Interviewer: What is the target?

Designer: An ArsR family transcriptional regulator from Bacteroidota, possibly just one domain of it. The site is mostly helical, with hydrophobic side chains among exposed glutamates, bordered by loops and strands.

Interviewer: The target sequence is: MKLINFDQQELEQKSEALKAMAHPVRLAILQYLIENKKLSVTEIHELLNMEQATTSHHLGILKNRGVLASQRDGKNTFYFIRNEQMKKLVETIISAKI

The starting binder, an antibody Fv, is: VH: QVQLVQSGAEVKKPGSSVKVSCKASGGSSSSAGISWVRQAPGQGLEWMGWISRILGIPNYAQKFQGRVIITADESSNTAYMELNSLKSEDTAVYYCAKLSIIRNEKKDDGVAFLLDIWGQGTMVTVSS VL: DIVLTQTPLSLPVSLGDQASISCRSSQSLEGLDGNTRLHWYLQKPGQSPKLLIYKVSNRFSGVPDRFSGSGSGTDFTLKISRVEAEDLGVYFCSQIGENLRTTFGAGTKLELK

Here is the predicted structure of the unmutated complex.
């Protein structure tokens, strides 16, 4: 029997993902990752024209809250949007006219 | 195809300023931003600085720090380079160039950054 | 900033000759990611520069295969196997460094004897 359906943990996870995206720098990072599939920390901080430490901080927020994933490849860590569902959400946010 | 169209030639007096525009048009392609390069008559290419596309953060060559201001206007898709306190040595053709992001389809080793599309150049003459 | 030294500054040729242009950097251009951001441009008289070769040896779209680039570390070379009239002009090497700061070599003028 299906009553009122409420999953507090799922709602909190979705909320944390939305909060992770709510920053101009992190939106800029997401736009570059939509355009370029995957990018290293080095490539991202150069594209933003920002310091690498600041960029790594923002990437950590996006990864730890389920927006991005990363993969080590020798000398670099590459970041990308976690999955296709998240990619569609990010594309919608980036293209939305406000 | 992306095109960069620059403002027309200018004649300036020493001590004045010049502001050159660079309007991007055409199709979309991945871009890091716009770079500015000048060339004095009979001389080589001299990088002045660049501005990042999404956040609009500039970075200047040390030689021009304090005299150059690079800006962009998202609504008109136009970048600007302003050079202050002009001297006769600033007589040059000023180019904008698209700083592009290129991925090799066959080798998945990251991206390349390069200047692939250049404006037509803007002659700035500084004389009394 | 990184200094790029080109030799020769002037290279007189006959059509059909091979041509070789050297670019030497003041420090290694091999990035931490293993990429070498050394590029070559041609500027024909009265025109904007055009990209020929990127990342040492990759020909840009539409560039004829008579152009080739090579090198590593601090020493780089552009070769033209058979010079044609359309190849005349000034060749620049360029590097894109940290924070996408750019420098150019002084140029090599390829001209008829």
């Amino acid at each position: 029997m299906k009553l009122i359906n409420f999953d507090q943990q799922e709602l909190e996870q979705k909320s944390e993902a939305l909060k992770a995206m709510a920053h101009p720098v992190r939106l800029a990072i997401l736009q570059y990752l939509i355009e370029n599939k995957k990018l290293s920390v080095t490539e991202i901080h150069e594209l933003l024209n920002m310091e690498q430490a600041t960029t790594s901080h923002h990437l950590g927020i996006l990864k730890n809250r389920g927006v991005l994933a990363s993969q080590r490849d020798g000398k670099n860590t590459f970041y990308f949007i976690r999955n296709e569902q998240m990619k569609k959400l990010v594309e919608t946010i980036i293209s939305a006219k406000i | 195809q992306v095109q960069l169209v620059q403002s027309g030639a200018e004649v300036k007096k020493p001590g004045s300023s010049v502001k050159v525009s660079c309007k991007a048009s055409g199709g979309s392609s991945s871009s890091a931003g716009i770079s500015w390069v000048r060339q004095a008559p009979g001389q080589g290419l001299e990088w002045m600085g660049w501005i990042s596309r999404i956040l609009g953060i500039p970075n200047y060559a040390q030689k021009f720090q304090g005299r150059v201001i690079i800006t962009a206007d998202e609504s008109s898709n136009t970048a600007y380079m302003e050079l202050n306190s002009l001297k006769s040595e600033d007589t040059a053709v000023y180019y904008c160039a698209k700083l592009s992001i290129i991925r090799n389809e066959k080798k998945d080793d990251g991206v390349a950054f390069l200047l692939d599309i250049w404006g037509q150049g803007t002659m700035v003459t500084v004389s009394s | 900033d990184i200094v790029l030294t080109q030799t020769p500054l002037s290279l007189p040729v006959s059509l059909g000759d091979q041509a070789s242009i050297s670019c030497r950097s003041s420090q290694s251009l091999e990035g931490l990611d293993g990429n070498t951001r050394l590029h070559w441009y041609l500027q024909k008289p009265g025109q904007s520069p055009k990209l020929l070769i990127y990342k040492v040896s990759n020909r840009f779209s539409g560039v004829p295969d008579r152009f080739s680039g090579s090198g590593s570390g601090t020493d780089f070379t552009l070769k033209i196997s058979r010079v044609e009239a359309e190849d005349l002009g000034v060749y620049f090497c360029s590097q894109i460094g940290e924070n996408l700061r750019t420098t150019f070599g002084a140029g090599t003028k390829l001209e008829l004897k």

How should I read the results?

Designer: Every structure is a prediction, and every binding outcome is computed from it rather than measured. HC and LC mark the binder's heavy and light chains, each numbered sequentially, and residues without those labels are the target's. Each trial is compared with the incumbent, the best design so far.

Interviewer: What does the first trial, HC G110H, do?

Designer: Predicted binding is stronger. In CDR-H3, the glycine only grazes Glu43 and Phe78, whereas histidine hydrogen-bonds to Glu43 and rests against Asn76 and Phe78. A polar ring plausibly suits this mixed surface. Meanwhile, the salt bridge to Lys38 passes from HC Asp108 to HC Asp109, which also lies near the like-charged Asp73. This becomes the incumbent.

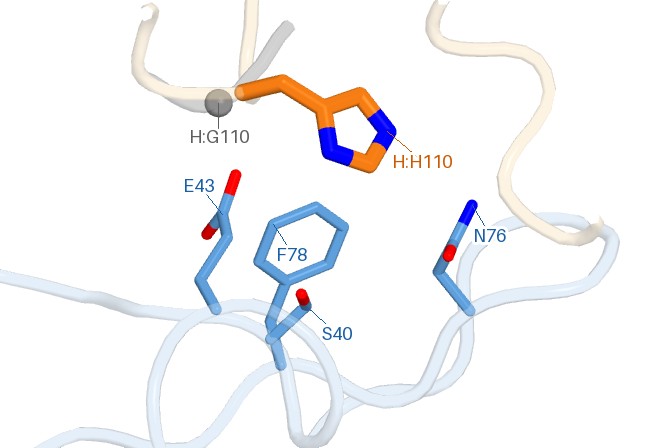
HC G110H with target Ser40, Glu43, Asn76 and Phe78, the old residue in gray, the new in orange and the target's in blue. Here and below, any dashes link polar atoms that lie close in one sampled model; only those that persist from model to model count as bonds in the text.

Interviewer: And LC D33N, in CDR-L1?

Designer: Predicted binding is unchanged. The aspartate has a backbone hydrogen bond to Asn76, while asparagine only brushes Asp73 and Asn76. Neither that bond nor the charge seems decisive, and the incumbent stays.

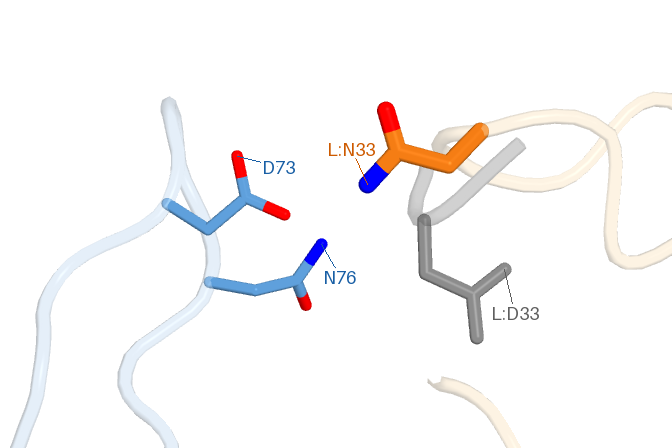
LC D33N with target Asp73 and Asn76, the old binder overlaid on the new pose.

Interviewer: What about HC S31Y/R53N?

Designer: It ranks lower and is dropped. In CDR-H1, HC Tyr31 turns a faint contact with Tyr32 into a backbone hydrogen bond, and HC Ser30 gains a hydrogen bond to Glu35. But in CDR-H2, the salt bridge from HC Arg53 to Glu35 disappears, leaving an asparagine that just reaches Tyr32. Losing the charge pair may outweigh the gains, though the mutations aren't separated.

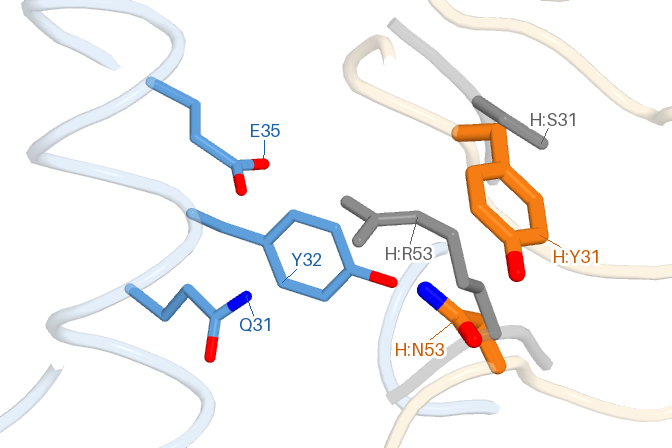
HC S31Y/R53N with target Gln31, Tyr32 and Glu35.

Interviewer: How does LC R37N fare?

Designer: Predicted binding is weaker, so the arginine stays. It forms a salt bridge from CDR-L1 to Glu46, while the short, neutral asparagine makes no lasting contact. HC Asp109 also comes away from Phe78. I infer that Glu46 wants a positive partner that can reach it.

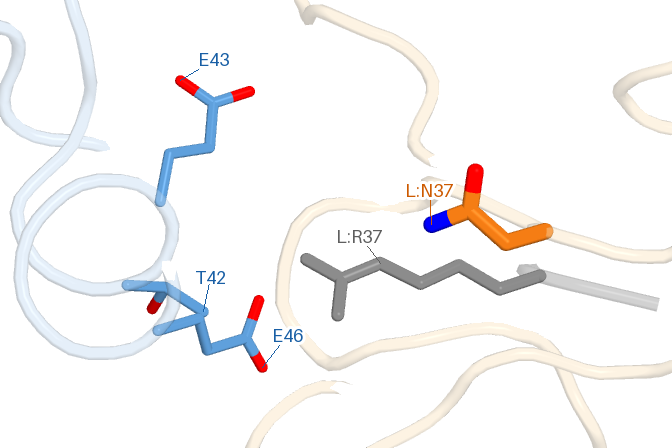
LC R37N with target Thr42, Glu43 and Glu46.

Interviewer: Next is HC R53G/LC L32G/LC R37K.

Designer: That ranks lower, and none of it is kept. The salt bridges to Glu35 and Glu46 both vanish, although HC Trp50 settles against Leu47. LC position 32 skims Lys75 with either residue. Lysine keeps the charge without keeping the Glu46 contact, so arginine's reach may matter, but the blame can't be divided.

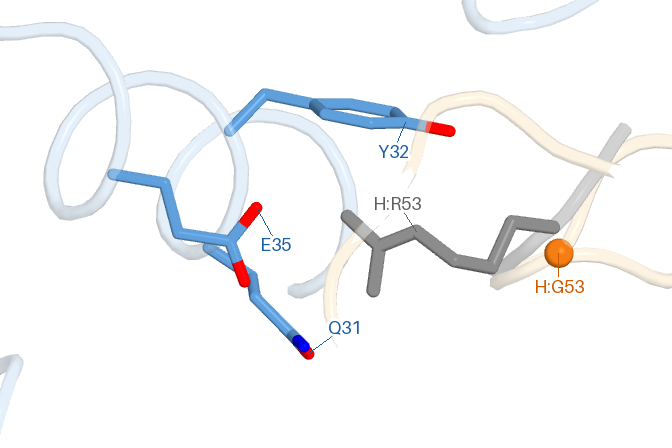
HC R53G with target Gln31, Tyr32 and Glu35.

Interviewer: What happens with HC S30A?

Designer: The ranking holds about level, and the incumbent stands. The serine has only a glancing contact with Asn36 here, and alanine has no persistent one, so the hydroxyl appears dispensable.

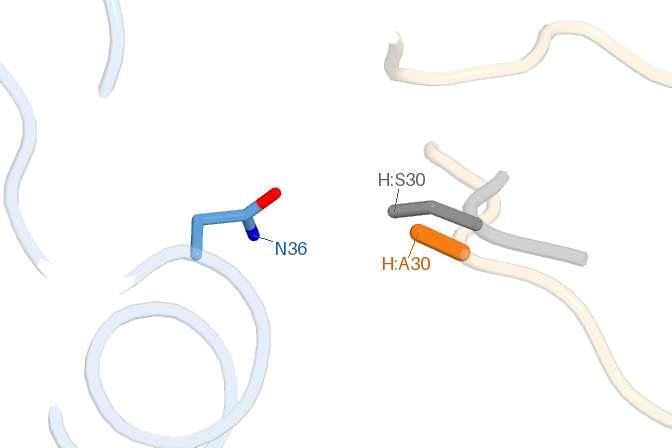
HC S30A with target Asn36.

Interviewer: And HC H110Y/LC E98R?

Designer: Predicted binding is essentially the same, so neither is adopted. Tyrosine covers Glu43, Asn76 and Phe78, hydrogen-bonding to Asn76 instead of Glu43. In CDR-L3, LC position 98 remains at the fringe of Glu46 despite the charge reversal. Either ring seems acceptable at HC position 110, unless the mutations offset each other.

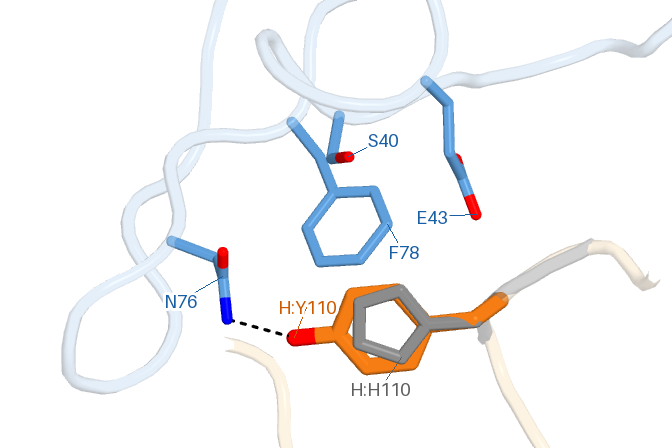
HC H110Y with target Ser40, Glu43, Asn76 and Phe78.

Interviewer: What does LC E30V do?

Designer: It leaves predicted binding unchanged and isn't retained. Neither glutamate nor valine at this CDR-L1 position engages the target consistently.

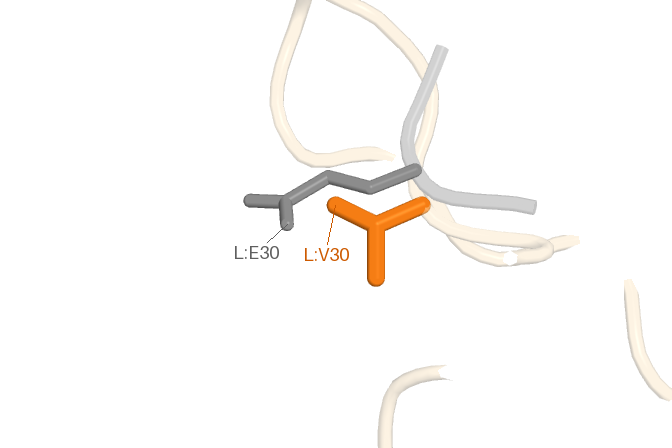
LC E30V, with no target residue near enough to draw.

Interviewer: How about HC S52T, in CDR-H2?

Designer: Predicted binding is improved, making this the incumbent. Serine sits loosely by Leu47, Leu48 and Asn49, while threonine fits against Asn49, perhaps helped by its extra methyl. However, HC Trp50 loses its packing with Asn49, HC Leu55 its packing with Leu48, and HC Ile57 its backbone hydrogen bond to Asn49. The contacts only partly explain the gain.

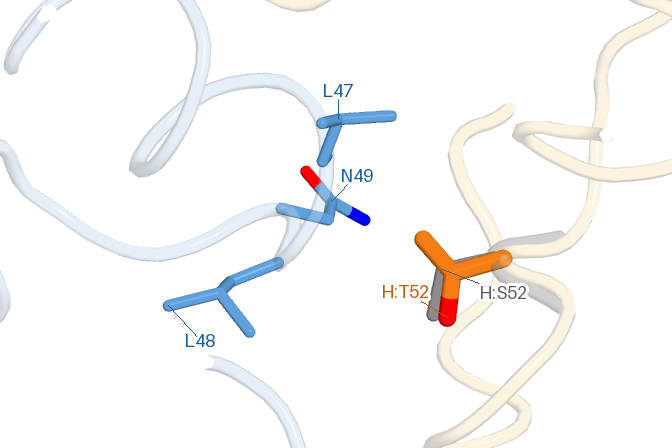
HC S52T with target Leu47, Leu48 and Asn49.

Interviewer: And HC I57S, in the same loop?

Designer: It ranks about the same, so the incumbent remains. Serine keeps isoleucine's contact with Asn49 and adds a hydrogen bond, and HC Leu55 returns to Leu48. The polar gain may simply balance the loss of hydrophobic bulk.

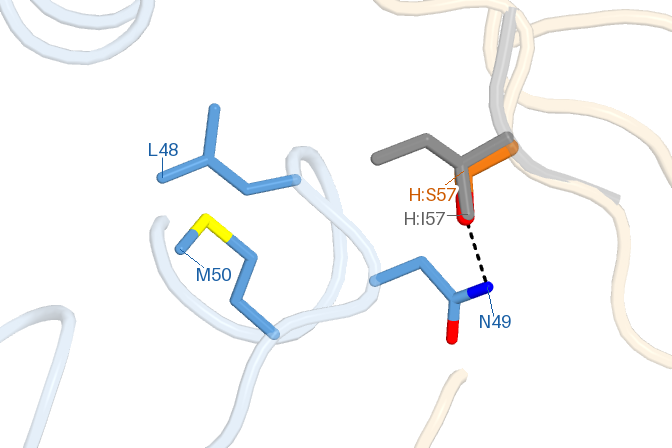
HC I57S with target Leu48, Asn49 and Met50.

Interviewer: What comes of HC W50L/N59T/I101M?

Designer: Predicted binding is far weaker, and the set is discarded. HC Trp50 lightly touches Glu46 and Leu47, and leucine doesn't hold even that. HC Thr59 preserves the hydrogen bond to Asn49, and HC Met101, in CDR-H3, lies against Tyr32, Asn36 and Leu47 as isoleucine does. HC Leu55 gains Leu48, while HC Ser30 loses a hydrogen bond to Asn36. These shifts hardly explain so large a drop. The tryptophan might support the loops, but that is conjecture.

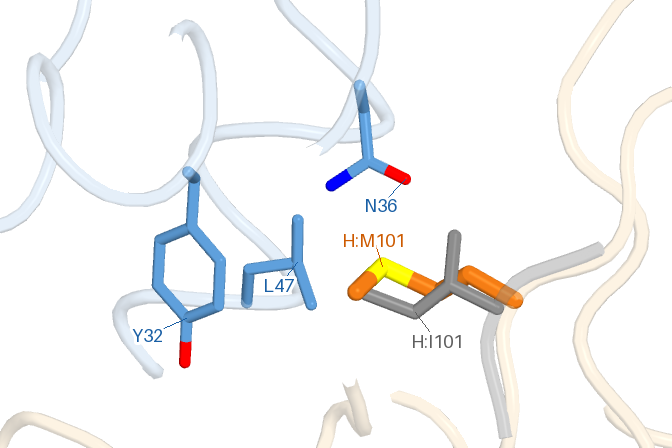
HC I101M with target Tyr32, Asn36 and Leu47.

Interviewer: Then there is HC I54L/I57S/D109P.

Designer: This ranks higher, and all three are carried forward. HC Leu54 occupies the same patch of Ala28, Gln31 and Tyr32 as isoleucine. HC Ser57 again hydrogen-bonds to Asn49, and HC Leu55 regains Leu48. HC Pro109 keeps the contact with Phe78, giving up the Lys38 salt bridge but removing a negative charge near Asp73. It may also stiffen CDR-H3. Since HC I57S alone makes little difference, the other mutations probably contribute, individually or in combination.

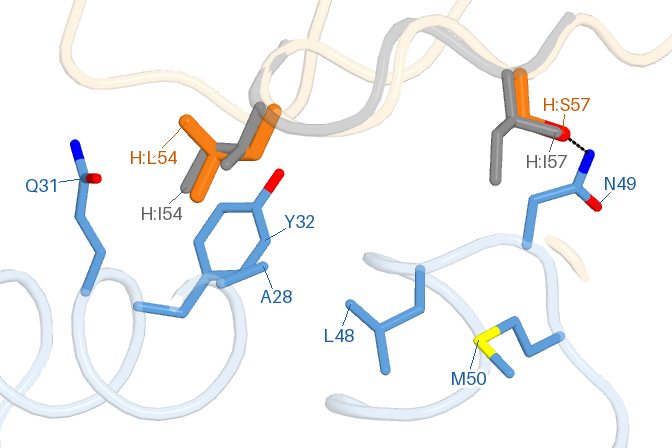
HC I54L/I57S with target Ala28, Gln31, Tyr32, Leu48, Asn49 and Met50.

Interviewer: What about HC A32L/LC D33E?

Designer: Predicted binding is sharply reduced, so the incumbent stays. In CDR-H1, leucine presses against Tyr32 and Leu47, which alanine only grazes. Yet HC Ile101 loses its packing with Tyr32, and HC Thr52 and HC Ser57 lose theirs with Asn49. LC Glu33 also lacks the aspartate's backbone hydrogen bond to Asn76. As LC D33N loses that bond without penalty, I suspect crowding by the leucine, though the longer glutamate could contribute.

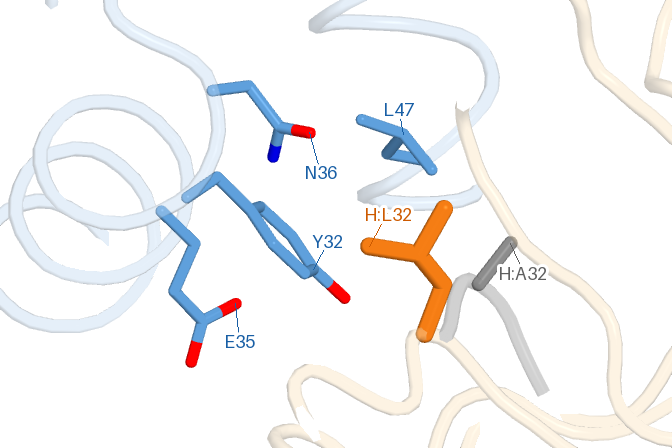
HC A32L with target Tyr32, Glu35, Asn36 and Leu47.

Interviewer: And HC E105S?

Designer: The ranking hardly moves, and it isn't kept. This CDR-H3 position has no stable target contact with either side chain.

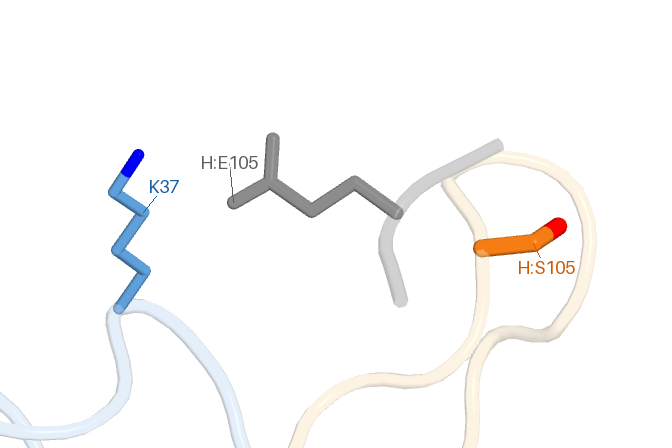
HC E105S with target Lys37.

Interviewer: How does HC S30N/G56R do?

Designer: Predicted binding is stronger, and it becomes the incumbent. HC Ser30 brushes Glu35, and asparagine brushes Asn36 as well. HC position 56, in CDR-H2, makes no regular contact before or after, and HC Ile101 loses its packing with Tyr32. The contacts don't account for the gain. Added positive charge could suit this acidic site, but neither mutation is isolated.

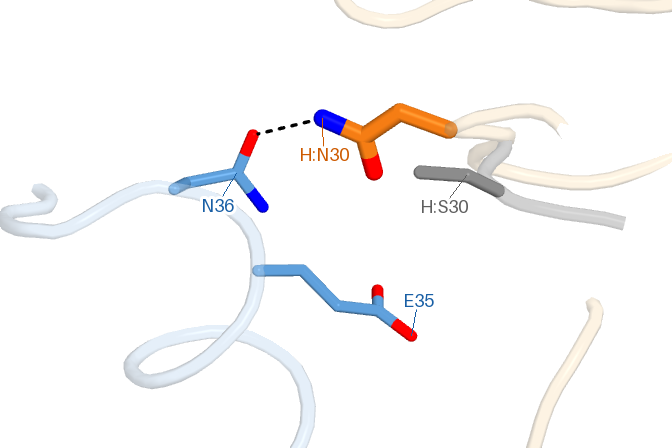
HC S30N with target Glu35 and Asn36.

Interviewer: What happens with HC R53D/L54I?

Designer: It ranks far lower and is rejected. The restored isoleucine still meets Ala28, Gln31 and Tyr32. Aspartate, however, loses the Glu35 salt bridge, only grazes Tyr32 and brings negative charge to an acidic region. That is the likelier cause, since every trial replacing HC Arg53 ranks lower, although always alongside other mutations.

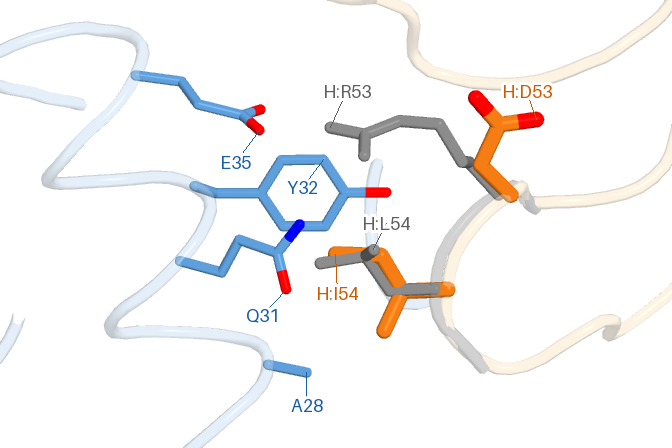
HC R53D/L54I with target Ala28, Gln31, Tyr32 and Glu35.

Interviewer: And HC V111S, in CDR-H3?

Designer: Predicted binding is reduced, so valine stays. Serine retains the backbone hydrogen bond to Glu43 but loses the snug fit against Leu39 and Glu43. HC Ser29 gains contact with Glu35, and HC His110 a hydrogen bond to Asn76, apparently without making up for the missing hydrophobic surface.

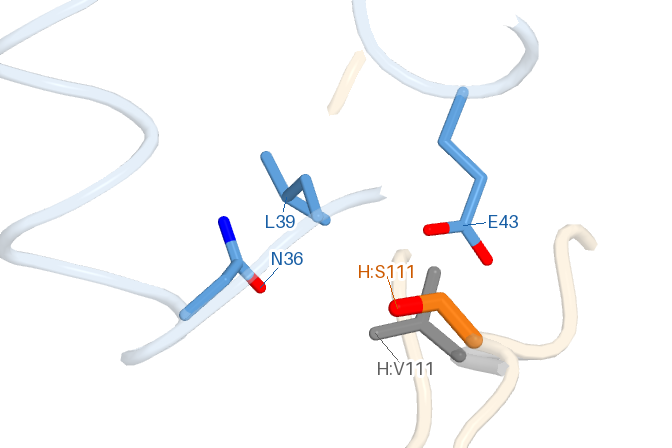
HC V111S with target Asn36, Leu39 and Glu43.

Interviewer: Which design is best overall?

Designer: The one carrying HC S30N/S52T/I54L/G56R/I57S/D109P/G110H, with the LC unchanged. It ranks far higher than the start, and its interface is predicted with confidence. Its sequence is: VH: QVQLVQSGAEVKKPGSSVKVSCKASGGSSNSAGISWVRQAPGQGLEWMGWITRLLRSPNYAQKFQGRVIITADESSNTAYMELNSLKSEDTAVYYCAKLSIIRNEKKDPHVAFLLDIWGQGTMVTVSS VL: DIVLTQTPLSLPVSLGDQASISCRSSQSLEGLDGNTRLHWYLQKPGQSPKLLIYKVSNRFSGVPDRFSGSGSGTDFTLKISRVEAEDLGVYFCSQIGENLRTTFGAGTKLELK

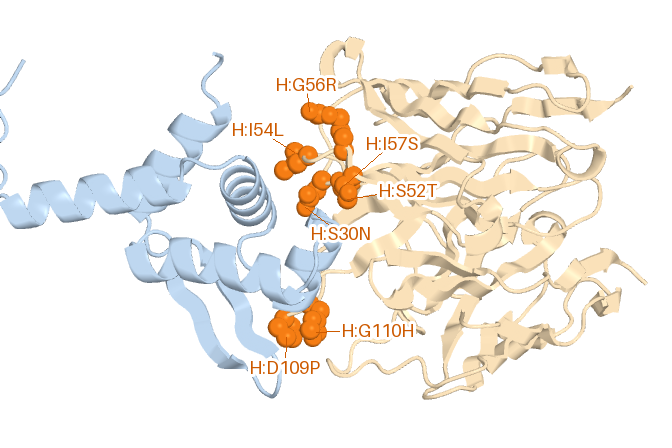
The final complex, with the target in pale blue, the binder in pale orange and side chains that differ from the start as orange spheres.

Interviewer: So what does this target want from a binder?

Designer: The predictions favor arginines facing its glutamates: LC Arg37 at Glu46 and, on less direct evidence, HC Arg53 at Glu35. They favor hydrophobic cover from HC Val111 at Leu39 and Glu43. The best model extends that cover with HC Leu54 and HC Leu55 around Ala28, HC Ile101 and HC Phe113 at Leu47, and LC Leu100 against Glu46.

Near Phe78, they favor a ring over glycine at HC position 110, with proline accepted beside it. Asn49 is met by small polar side chains, HC Thr52, HC Ser57 and HC Asn59, and by a backbone hydrogen bond with HC Pro58.

They argue against removing either of those arginines or putting a small polar residue at HC position 111. More tentatively, they discourage enlarging HC Ala32 and changing HC Trp50, HC Asn59 and HC Ile101 together.